Mutations at the interface of an antibody Fv with a TNT domain-containing protein

The starting design was an antibody Fv directed at a TNT domain-containing protein from Burkholderiaceae, possibly a single domain of that protein. All structures and binding changes described here were computed rather than measured.

Target: MAGFGASKTVDVVSEAANSTSTSTAIQTYWPPNSGFFTQPVNQTLEAGTVVSRYGGFYDASGNFVDYGNFVAPADIPYGMRALPPGTDASKPLSVYQVVTPIQNVPTGPASPWFGELGLGTQHQLPLTIQDYLDSGALQLLNRTNPTK

Starting design: VH: QVQLVQSGAEVKKPGASVKVSCKASGYISPSDRDHWVRQAPGQGLEWMGTIRIYLGKTNYAQKFQGRVSMTRDTSTSTVYMELSSLRYEDTAVYYCARAAHGDPELGPFSDHISLAYWGQGTLVTVSS VL: QSVLTQPASVSGSPGQSITISCTGTSSDTGDFDYISWYQQHPGKAPKLMIYENSIRPSGVSSRFSGSKSGNTASLTISGLQAEDEADYYCFSLYTKKIWVFGGGTKLTVL

Structure prediction before any mutation:
Amino acid sequence: MAGFGASKTVDVVSEAANSTSTSTAIQTYWPPNSGFFTQPVNQTLEAGTVVSRYGGFYDASGNFVDYGNFVAPADIPYGMRALPPGTDASKPLSVYQVVTPIQNVPTGPASPWFGELGLGTQHQLPLTIQDYLDSGALQLLNRTNPTK
Amino acid sequence: QVQLVQSGAEVKKPGASVKVSCKASGYISPSDRDHWVRQAPGQGLEWMGTIRIYLGKTNYAQKFQGRVSMTRDTSTSTVYMELSSLRYEDTAVYYCARAAHGDPELGPFSDHISLAYWGQGTLVTVSS
Amino acid sequence: QSVLTQPASVSGSPGQSITISCTGTSSDTGDFDYISWYQQHPGKAPKLMIYENSIRPSGVSSRFSGSKSGNTASLTISGLQAEDEADYYCFSLYTKKIWVFGGGTKLTVL
């Protein structure tokens, strides 16, 4: 029980410490491995699955656009998503339902990063949010825009 | 890390066409998008259009509609920009640029707007 | 003739701070929400300096900062150095799937 979990916890702490160290030009702001704590495993997101994402913006004509591809199960607490500081205050939160199953989706726990716990499930969609909205494979359930 | 290497300089006559290639090395995602940007001598940057690498979907600036064609060959990790009916004012350096997805420098949460990686540029000269 | 307007030139002395503005057309309904900034030295390809209004990519000096208020984005360079002399461009999505650069600003370090 303790040995396996302790080992992964130590690796996570070391990675987070490196990201917040005094290094400058060679440190990346973003987590490695596309933000996955462990090697992701492909899953199918079945129709009816509810996911959410902080992301996207409005173009100069007032259309919502989102060219990102990371989502989480809608019930994942914010701190477990390991998002950059201020993301919840600056980006729209969109809740989507999967309408057409999405195949071959890398899935796994988010790396602890940005001073956040992480370890919540994240999904790296093969295409962009905009692609799935255009095709109807994702359906918007709710969007909460940030107060600016 | 992604590197973009473009084909060499070209000299063309008015009315001809030119096809510039841009080969990527490093990570390639199905959601990746390449942009083409040109710069005439002494002028600013001008966005020409974009292509989705996997999907092949294109969007062109209105100014170039009907004269530009962007294509890709996913087997060689290469994108192409072809500009036809060349005029003297098409003399410019042509850049490919990539808004990469899943890149550690831009992060897994990037919205793919920024042009993180640039080719070295290809000078196209239109002269008689 | 860009919908993103930048001053043609700005200048400053070594050690000073300067700001380059990028203002979207106010006549059209929306704001440009996500501005990125590019530095270009003569004969070189542009380099990404700031994205999403204020985020610095790895390898970009902390002397560069970005901000946005309303329909005006700003690139601020503190502690100005000779190598900062270059052209600077803002860039954003104009309408769905159509992108635009600002006209560019030549920074001179005197």

Numbering is sequential along each chain. Heavy- and light-chain residues carry the prefixes H: and L:, and target residues carry none.

In the starting model, CDR-H3 laid H:P108 and H:F109 against W30 and F70, and H:I113 against F57 and Y67. CDR-H2 rested H:L55 on L127 and formed a salt bridge from H:R52 to D131. The light chain gathered around F57 and the adjoining A60 loop, with salt bridges from L:E52 to K91 and from L:K96 and L:K97 to D134. Each design was made from, and compared with, the best so far, termed the template.

1. L:L93V left predicted affinity about the same, and the template was retained. In CDR-L3, leucine had packed against F57, D59 and V65, whereas the shorter valine reached only F57. The contacts with D59 and V65 thus seemed dispensable, at least while a nonpolar side chain still met the aromatic ring.

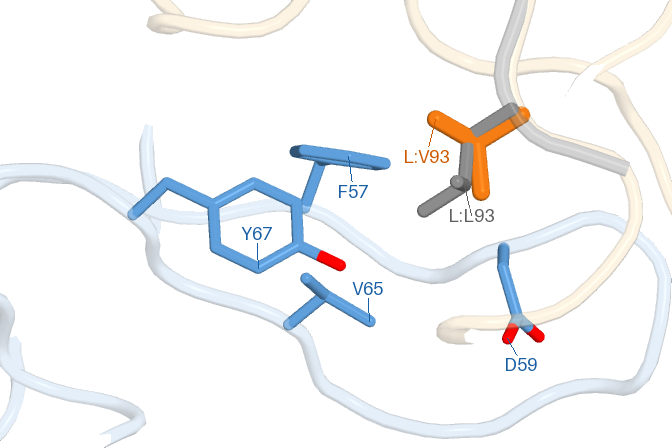
L:L93V beside F57, D59 and V65, with the old side chain in gray, the new in orange and target residues in blue. Throughout, dashed lines are the polar contacts of just the one model drawn; a bond that most other predictions lack is treated as absent in the text.

2. H:L55V+H:G102L+H:F109V was predicted to bind far more weakly than the template and was discarded. The variant could not be placed reliably on the target. H:L55 had covered L127, H:G102 had grazed S34, and H:F109 had lain against W30, F70 and L83. Shortening the hydrophobic side chains or adding bulk at the glycine could each have been responsible.

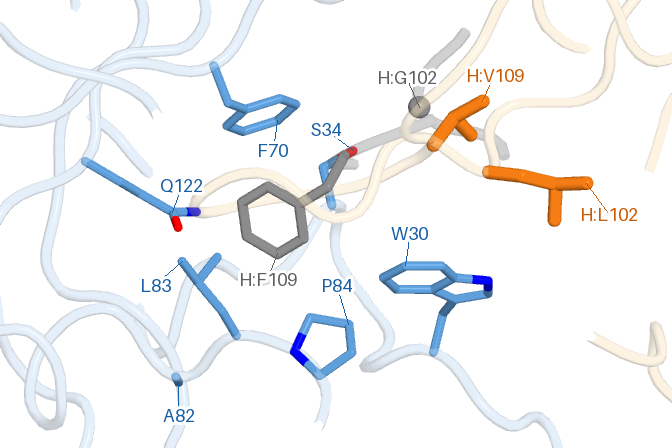
H:F109V and H:G102L, laid onto the template's pose, with W30, S34, F70 and L83.

3. H:L55S probably loosened binding, according to the prediction, and was set aside. Serine made no lasting contact where leucine had packed on L127. H:R52 gained packing against D131, but L:D33 lost its contact with F57. A small polar side chain was presumably a poor partner for the target's leucine.

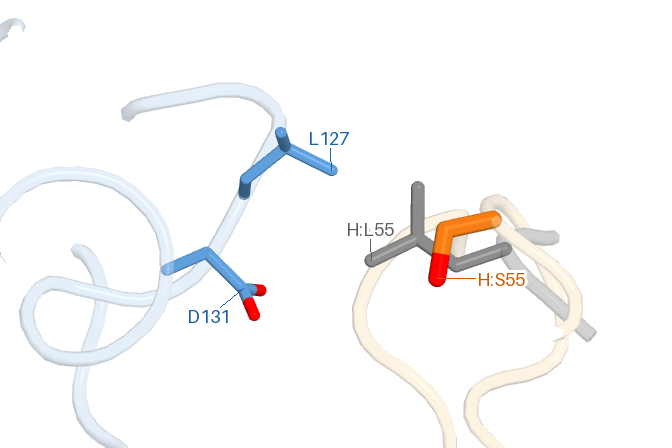
H:L55S near L127 and D131.

4. With H:L106I, predicted affinity rose, and this design became the template. Leucine and isoleucine both hydrogen-bonded to W30 through the backbone, so the contacts did not explain the gain. Branching closer to the main chain may have favored a suitable CDR-H3 conformation.

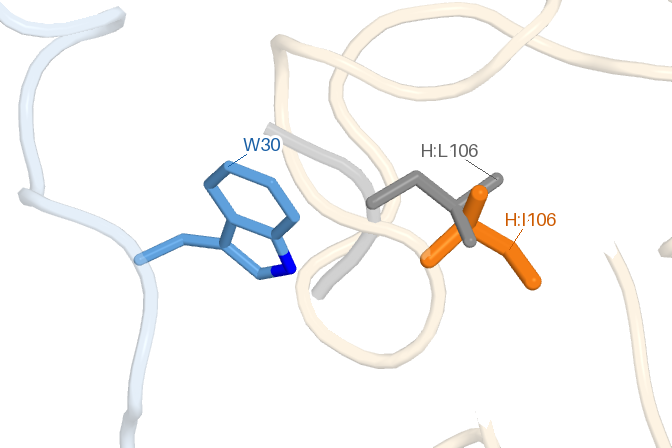
H:L106I beside W30.

5. Set against the template, H:F109P+H:I113M+L:K96R bound far more weakly in the model and was rejected. No dependable pose emerged. In the template, H:F109 had packed on W30 and P31, H:I113 on F57 and Y67, and L:K96 on N63, with backbone hydrogen bonds to D59 and Y67. Proline removed an aromatic ring and constrained the backbone, but its effect could not be separated from those of the milder mutations.

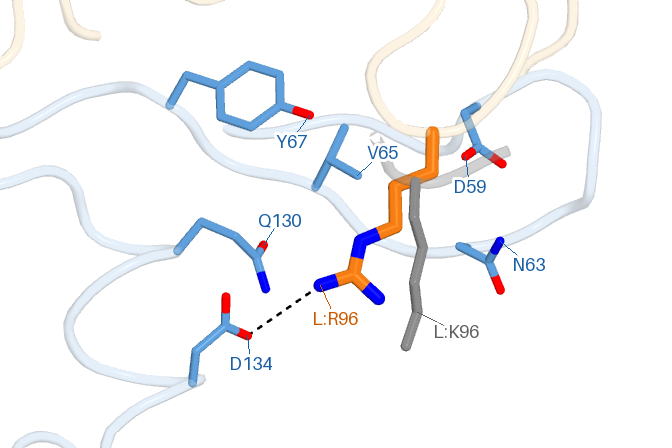
L:K96R with D59, N63, Y67 and D134.

6. H:D111N+L:Y34F+L:L93N was expected to leave binding much weaker and was not kept. Its position on the target was uncertain. The mutations removed a charge lying marginally against Y67, the hydroxyl with which L:Y34 could hydrogen-bond to K91, and the nonpolar character of L:L93 beside F57 and V65. Any of these might have mattered.

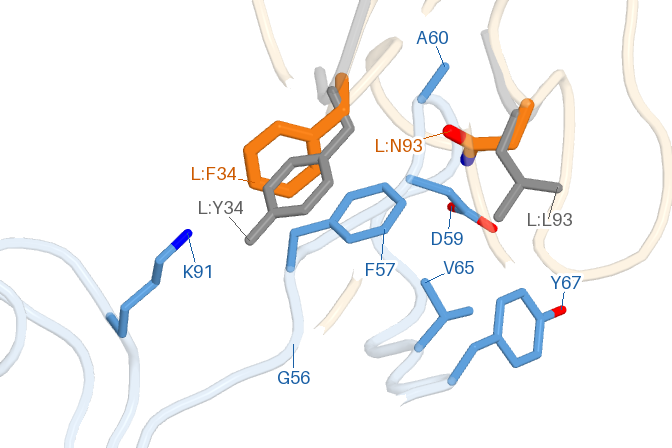
L:L93N and L:Y34F, laid onto the template's pose, with F57, V65 and K91.

7. The computed affinity of H:G102N+L:Y94L+L:K97Y exceeded that of the template, which it replaced. H:N102 hydrogen-bonded to Q124, where glycine had made no stable contact. L:L94 gave up the tyrosine's packing on A60 but kept the backbone hydrogen bond and added backbone bonding to S61. L:Y97 exchanged the salt bridge to D134 for a hydrogen bond and packed against Y67 and Q130. Tyrosine plausibly suited this site by offering both a ring and a polar tip, although no mutation was tested alone.

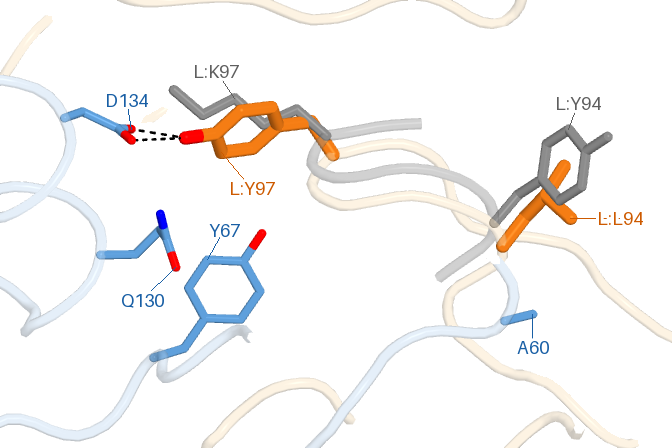
L:Y94L and L:K97Y with A60, Y67, Q130 and D134.

8. H:L55E+L:T95F was the weaker binder by prediction, so the template stood. Glutamate lost the leucine's packing on L127 and D131, and a negative charge was probably unwelcome near that aspartate. L:F95, like threonine, only brushed D59 and S61. L:K96 gained a salt bridge to D134, but backbone bonds from H:I106 to W30 and from L:L94 to S61 were lost. The result agreed with design 3, though either mutation could have contributed.

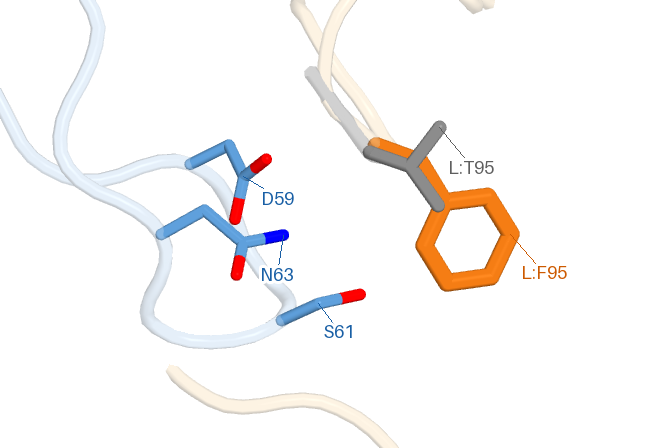
L:T95F near D59, S61 and N63.

9. L:Y51F probably left binding as tight as before, on the model's estimate, and was not adopted. This framework tyrosine had hydrogen-bonded to W30 in the starting design, but in the current template it scarcely reached that residue, as was also true of phenylalanine. Its hydroxyl apparently had little to contribute.

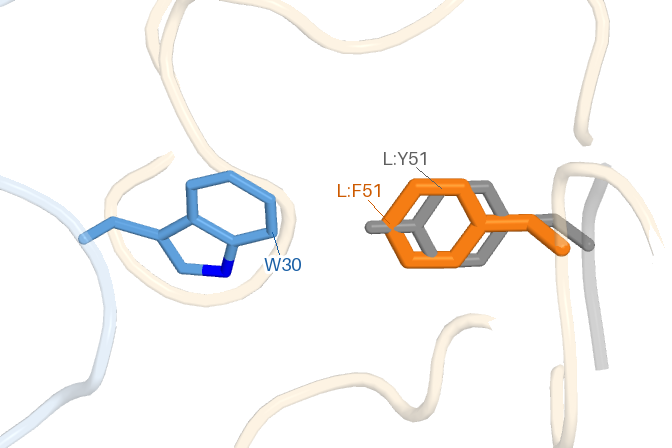
L:Y51F beside W30.

10. For L:F32D+L:L93M, predicted affinity fell, and the design was dropped. In CDR-L1, aspartate packed on Y58 in place of the phenylalanine's contact with A60. Methionine preserved packing on F57, D59 and V65 but lacked the backbone hydrogen bond to A60. CDR-H3 gained contacts with G56 and L83 while losing others with F57, F70 and Q124. A looser hold on the A60 loop was a possible cause, attributable to either mutation.

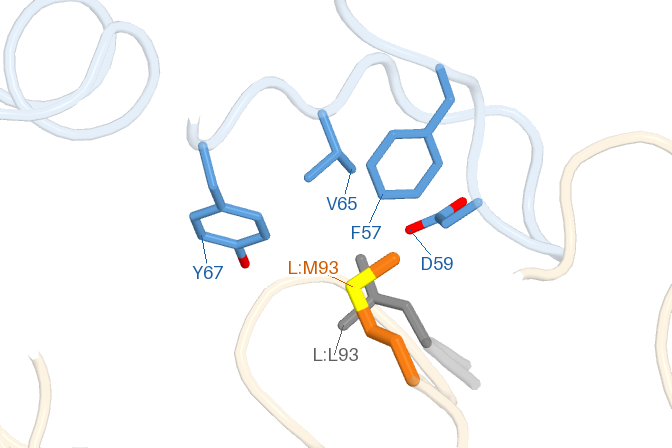
L:L93M with F57, D59 and V65.

11. Compared with the template, H:G107I+H:F109I was modelled as binding far more weakly and was discarded. The Fv shifted on the target. H:I107 stayed at the margin of W30, while H:I109 kept W30 but lost the phenylalanine's contacts with P31 and F70. H:P108 also left S34, and H:N102 left Q124. All designs replacing H:F109 had now fared much worse, suggesting a need for its broad ring, although loss of the flexible glycine could also have distorted the loop.

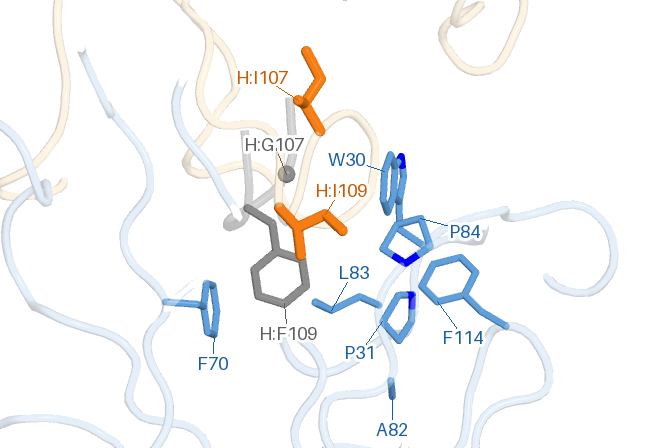
H:F109I and H:G107I with W30, P31, F70 and L83.

12. L:T95Y was expected to loosen binding and was not carried forward. Tyrosine packed on S61, where threonine had merely skirted D59, S61 and N63. L:K96 gained a salt bridge to D134 and L:Y97 a backbone bond to Y67, yet H:L55 lost its packing on L127. Together with design 8, this suggested that a large ring here disturbed the seating of the Fv.

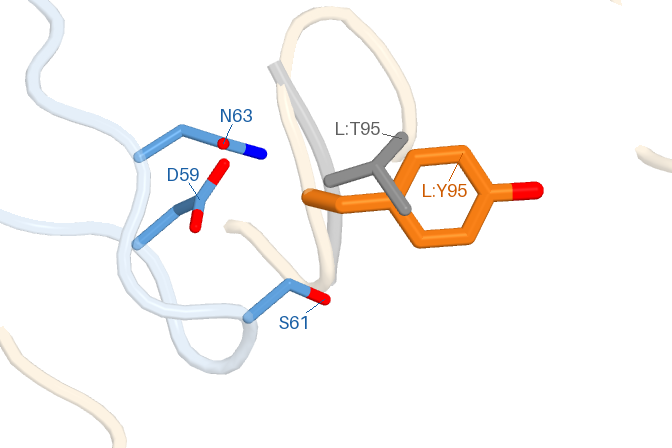
L:T95Y near D59, S61 and N63.

13. H:S31A+L:I55K showed higher computed affinity and became the template. In CDR-H1, serine had hydrogen-bonded to the backbone of P126; alanine bonded to it through its own backbone and packed on L127, a reasonable match for a methyl group. L:K55 exchanged a glancing contact with V10 for a seemingly unfavorable position near the like-charged K91. H:F109 gained L83 and P84, and H:H101 gained N69, while the bonds from H:N102 to Q124 and H:I106 to W30 disappeared. Better packing may have outweighed these costs, but neither mutation could be credited individually.

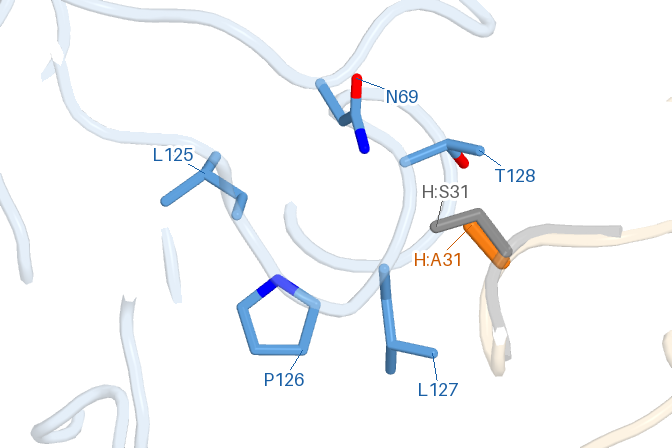
H:S31A with P126, L127 and T128.

14. H:R33Y bound about as well as the template in the prediction and did not replace it. Tyrosine retained the arginine's packing on Y67 and both packed against and hydrogen-bonded to T128 and D131, while L:K96 lost its backbone bond to Y67. The new polar contacts may only have repaid the cost of displacing water.

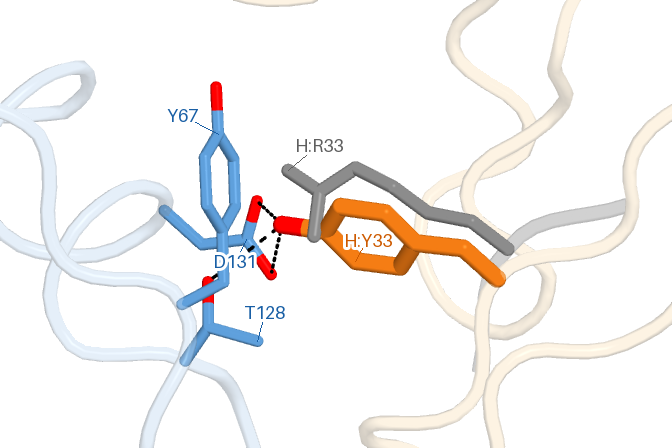
H:R33Y with Y67, T128 and D131.

15. H:E105L+L:L93E probably weakened binding, as modelled, and was rejected. H:L105 remained as peripheral to W30 as the glutamate had been. L:E93 hydrogen-bonded to Y67 but gave up packing on F57 and V65 and brought a negative charge close to D59. Despite new contacts by H:F109 and H:D111, H:A31 lost its bond to P126, and H:R33 and H:H101 lost packing. Repulsion and lost nonpolar contact at L:E93 offered the likelier explanation.

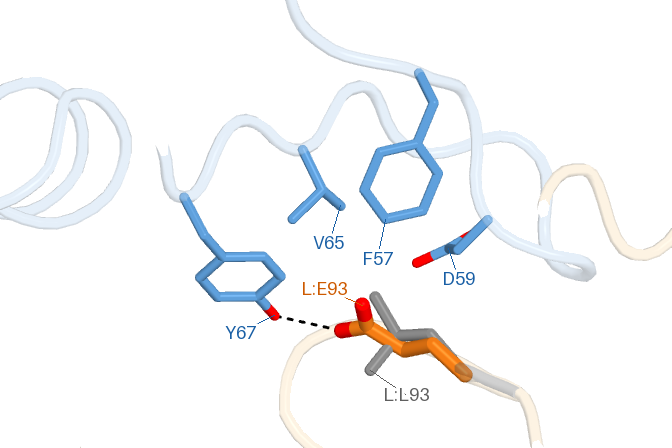
L:L93E with F57, D59, V65 and Y67.

16. With H:E105L alone, predicted affinity was essentially unchanged, and the template remained. Neither side chain made more than slight contact with W30, although H:N102 gained a hydrogen bond to S34. This indifference pointed to L:L93E as the source of the loss in design 15.

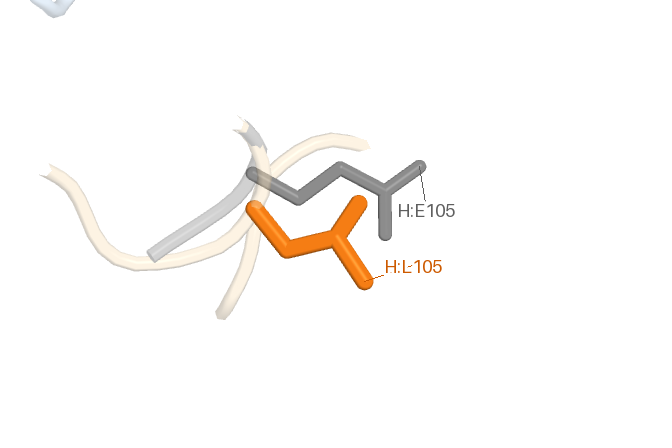
H:E105L, with no target residue close enough to be drawn.

17. H:R33Y+L:T95S+L:W99F and the template were predicted to bind about equally, so the template was kept. H:Y33 again packed on Y67 and hydrogen-bonded to T128 and D131. L:S95 stayed at the edge of D59 and S61, and L:F99 lost the tryptophan's packing on Y67, which L:L93 now contacted. The small serine and the smaller ring both appeared tolerable, although opposing effects could have cancelled.

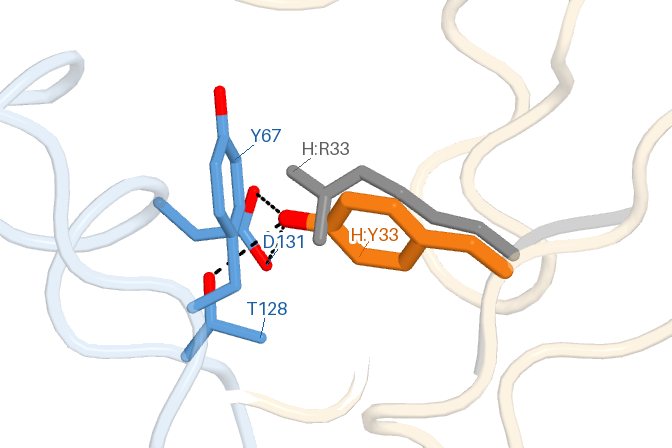
H:R33Y with Y67, T128 and D131 in the design with three mutations.

The best design overall was design 13, which carried H:S31A+H:G102N+H:L106I+L:I55K+L:Y94L+L:K97Y. Its interface was modelled with confidence, and it was predicted to bind far more tightly than the starting design.

Final design: VH: QVQLVQSGAEVKKPGASVKVSCKASGYISPADRDHWVRQAPGQGLEWMGTIRIYLGKTNYAQKFQGRVSMTRDTSTSTVYMELSSLRYEDTAVYYCARAAHNDPEIGPFSDHISLAYWGQGTLVTVSS VL: QSVLTQPASVSGSPGQSITISCTGTSSDTGDFDYISWYQQHPGKAPKLMIYENSKRPSGVSSRFSGSKSGNTASLTISGLQAEDEADYYCFSLLTKYIWVFGGGTKLTVL

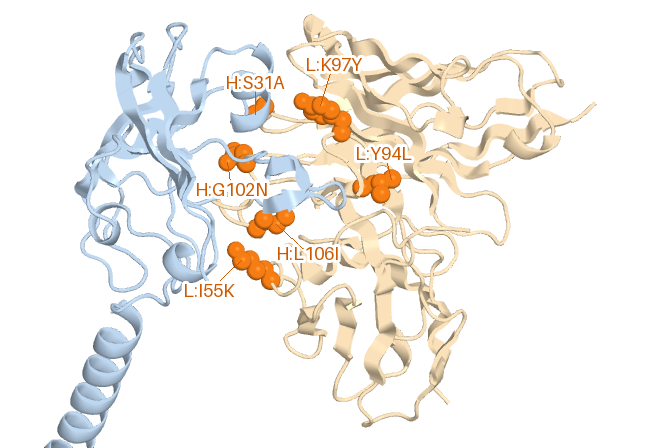
The whole final complex, with the target in pale blue, the binder in pale orange and side chains that differ from the start as orange spheres.

Taken together, the predictions favored nonpolar cover for the target's hydrophobic patches. H:P108 and the aromatic H:F109 together covered W30, F70, L83 and P84. L127 was met by H:A31, H:Y54 and H:L55, the last faring better as leucine than as a polar residue. F57 and Y67 were engaged by H:I113, with L:Y34 and L:L93 also on F57; valine served equally at L:93. Isoleucine was preferred to leucine at H:106, for reasons the contacts left open.

Polar contacts surrounded this packing in the favored design. They included backbone bonds from L:G30, L:L94 and L:K96 to the loop spanning D59 to S61, salt bridges from H:R52 to D131 and D134 and from L:E52 to K91, and a hydrogen bond from L:Y97 to D134. Most were retained rather than tested individually.

The predictions argued against acidic side chains near D59 or D131, large aromatic residues at L:95 and, with the caveat that it was never mutated alone, replacement of H:F109. They offered little reward for the mutations tried at the peripheral H:E105 and L:Y51, or for extra hydrogen bonds from H:33.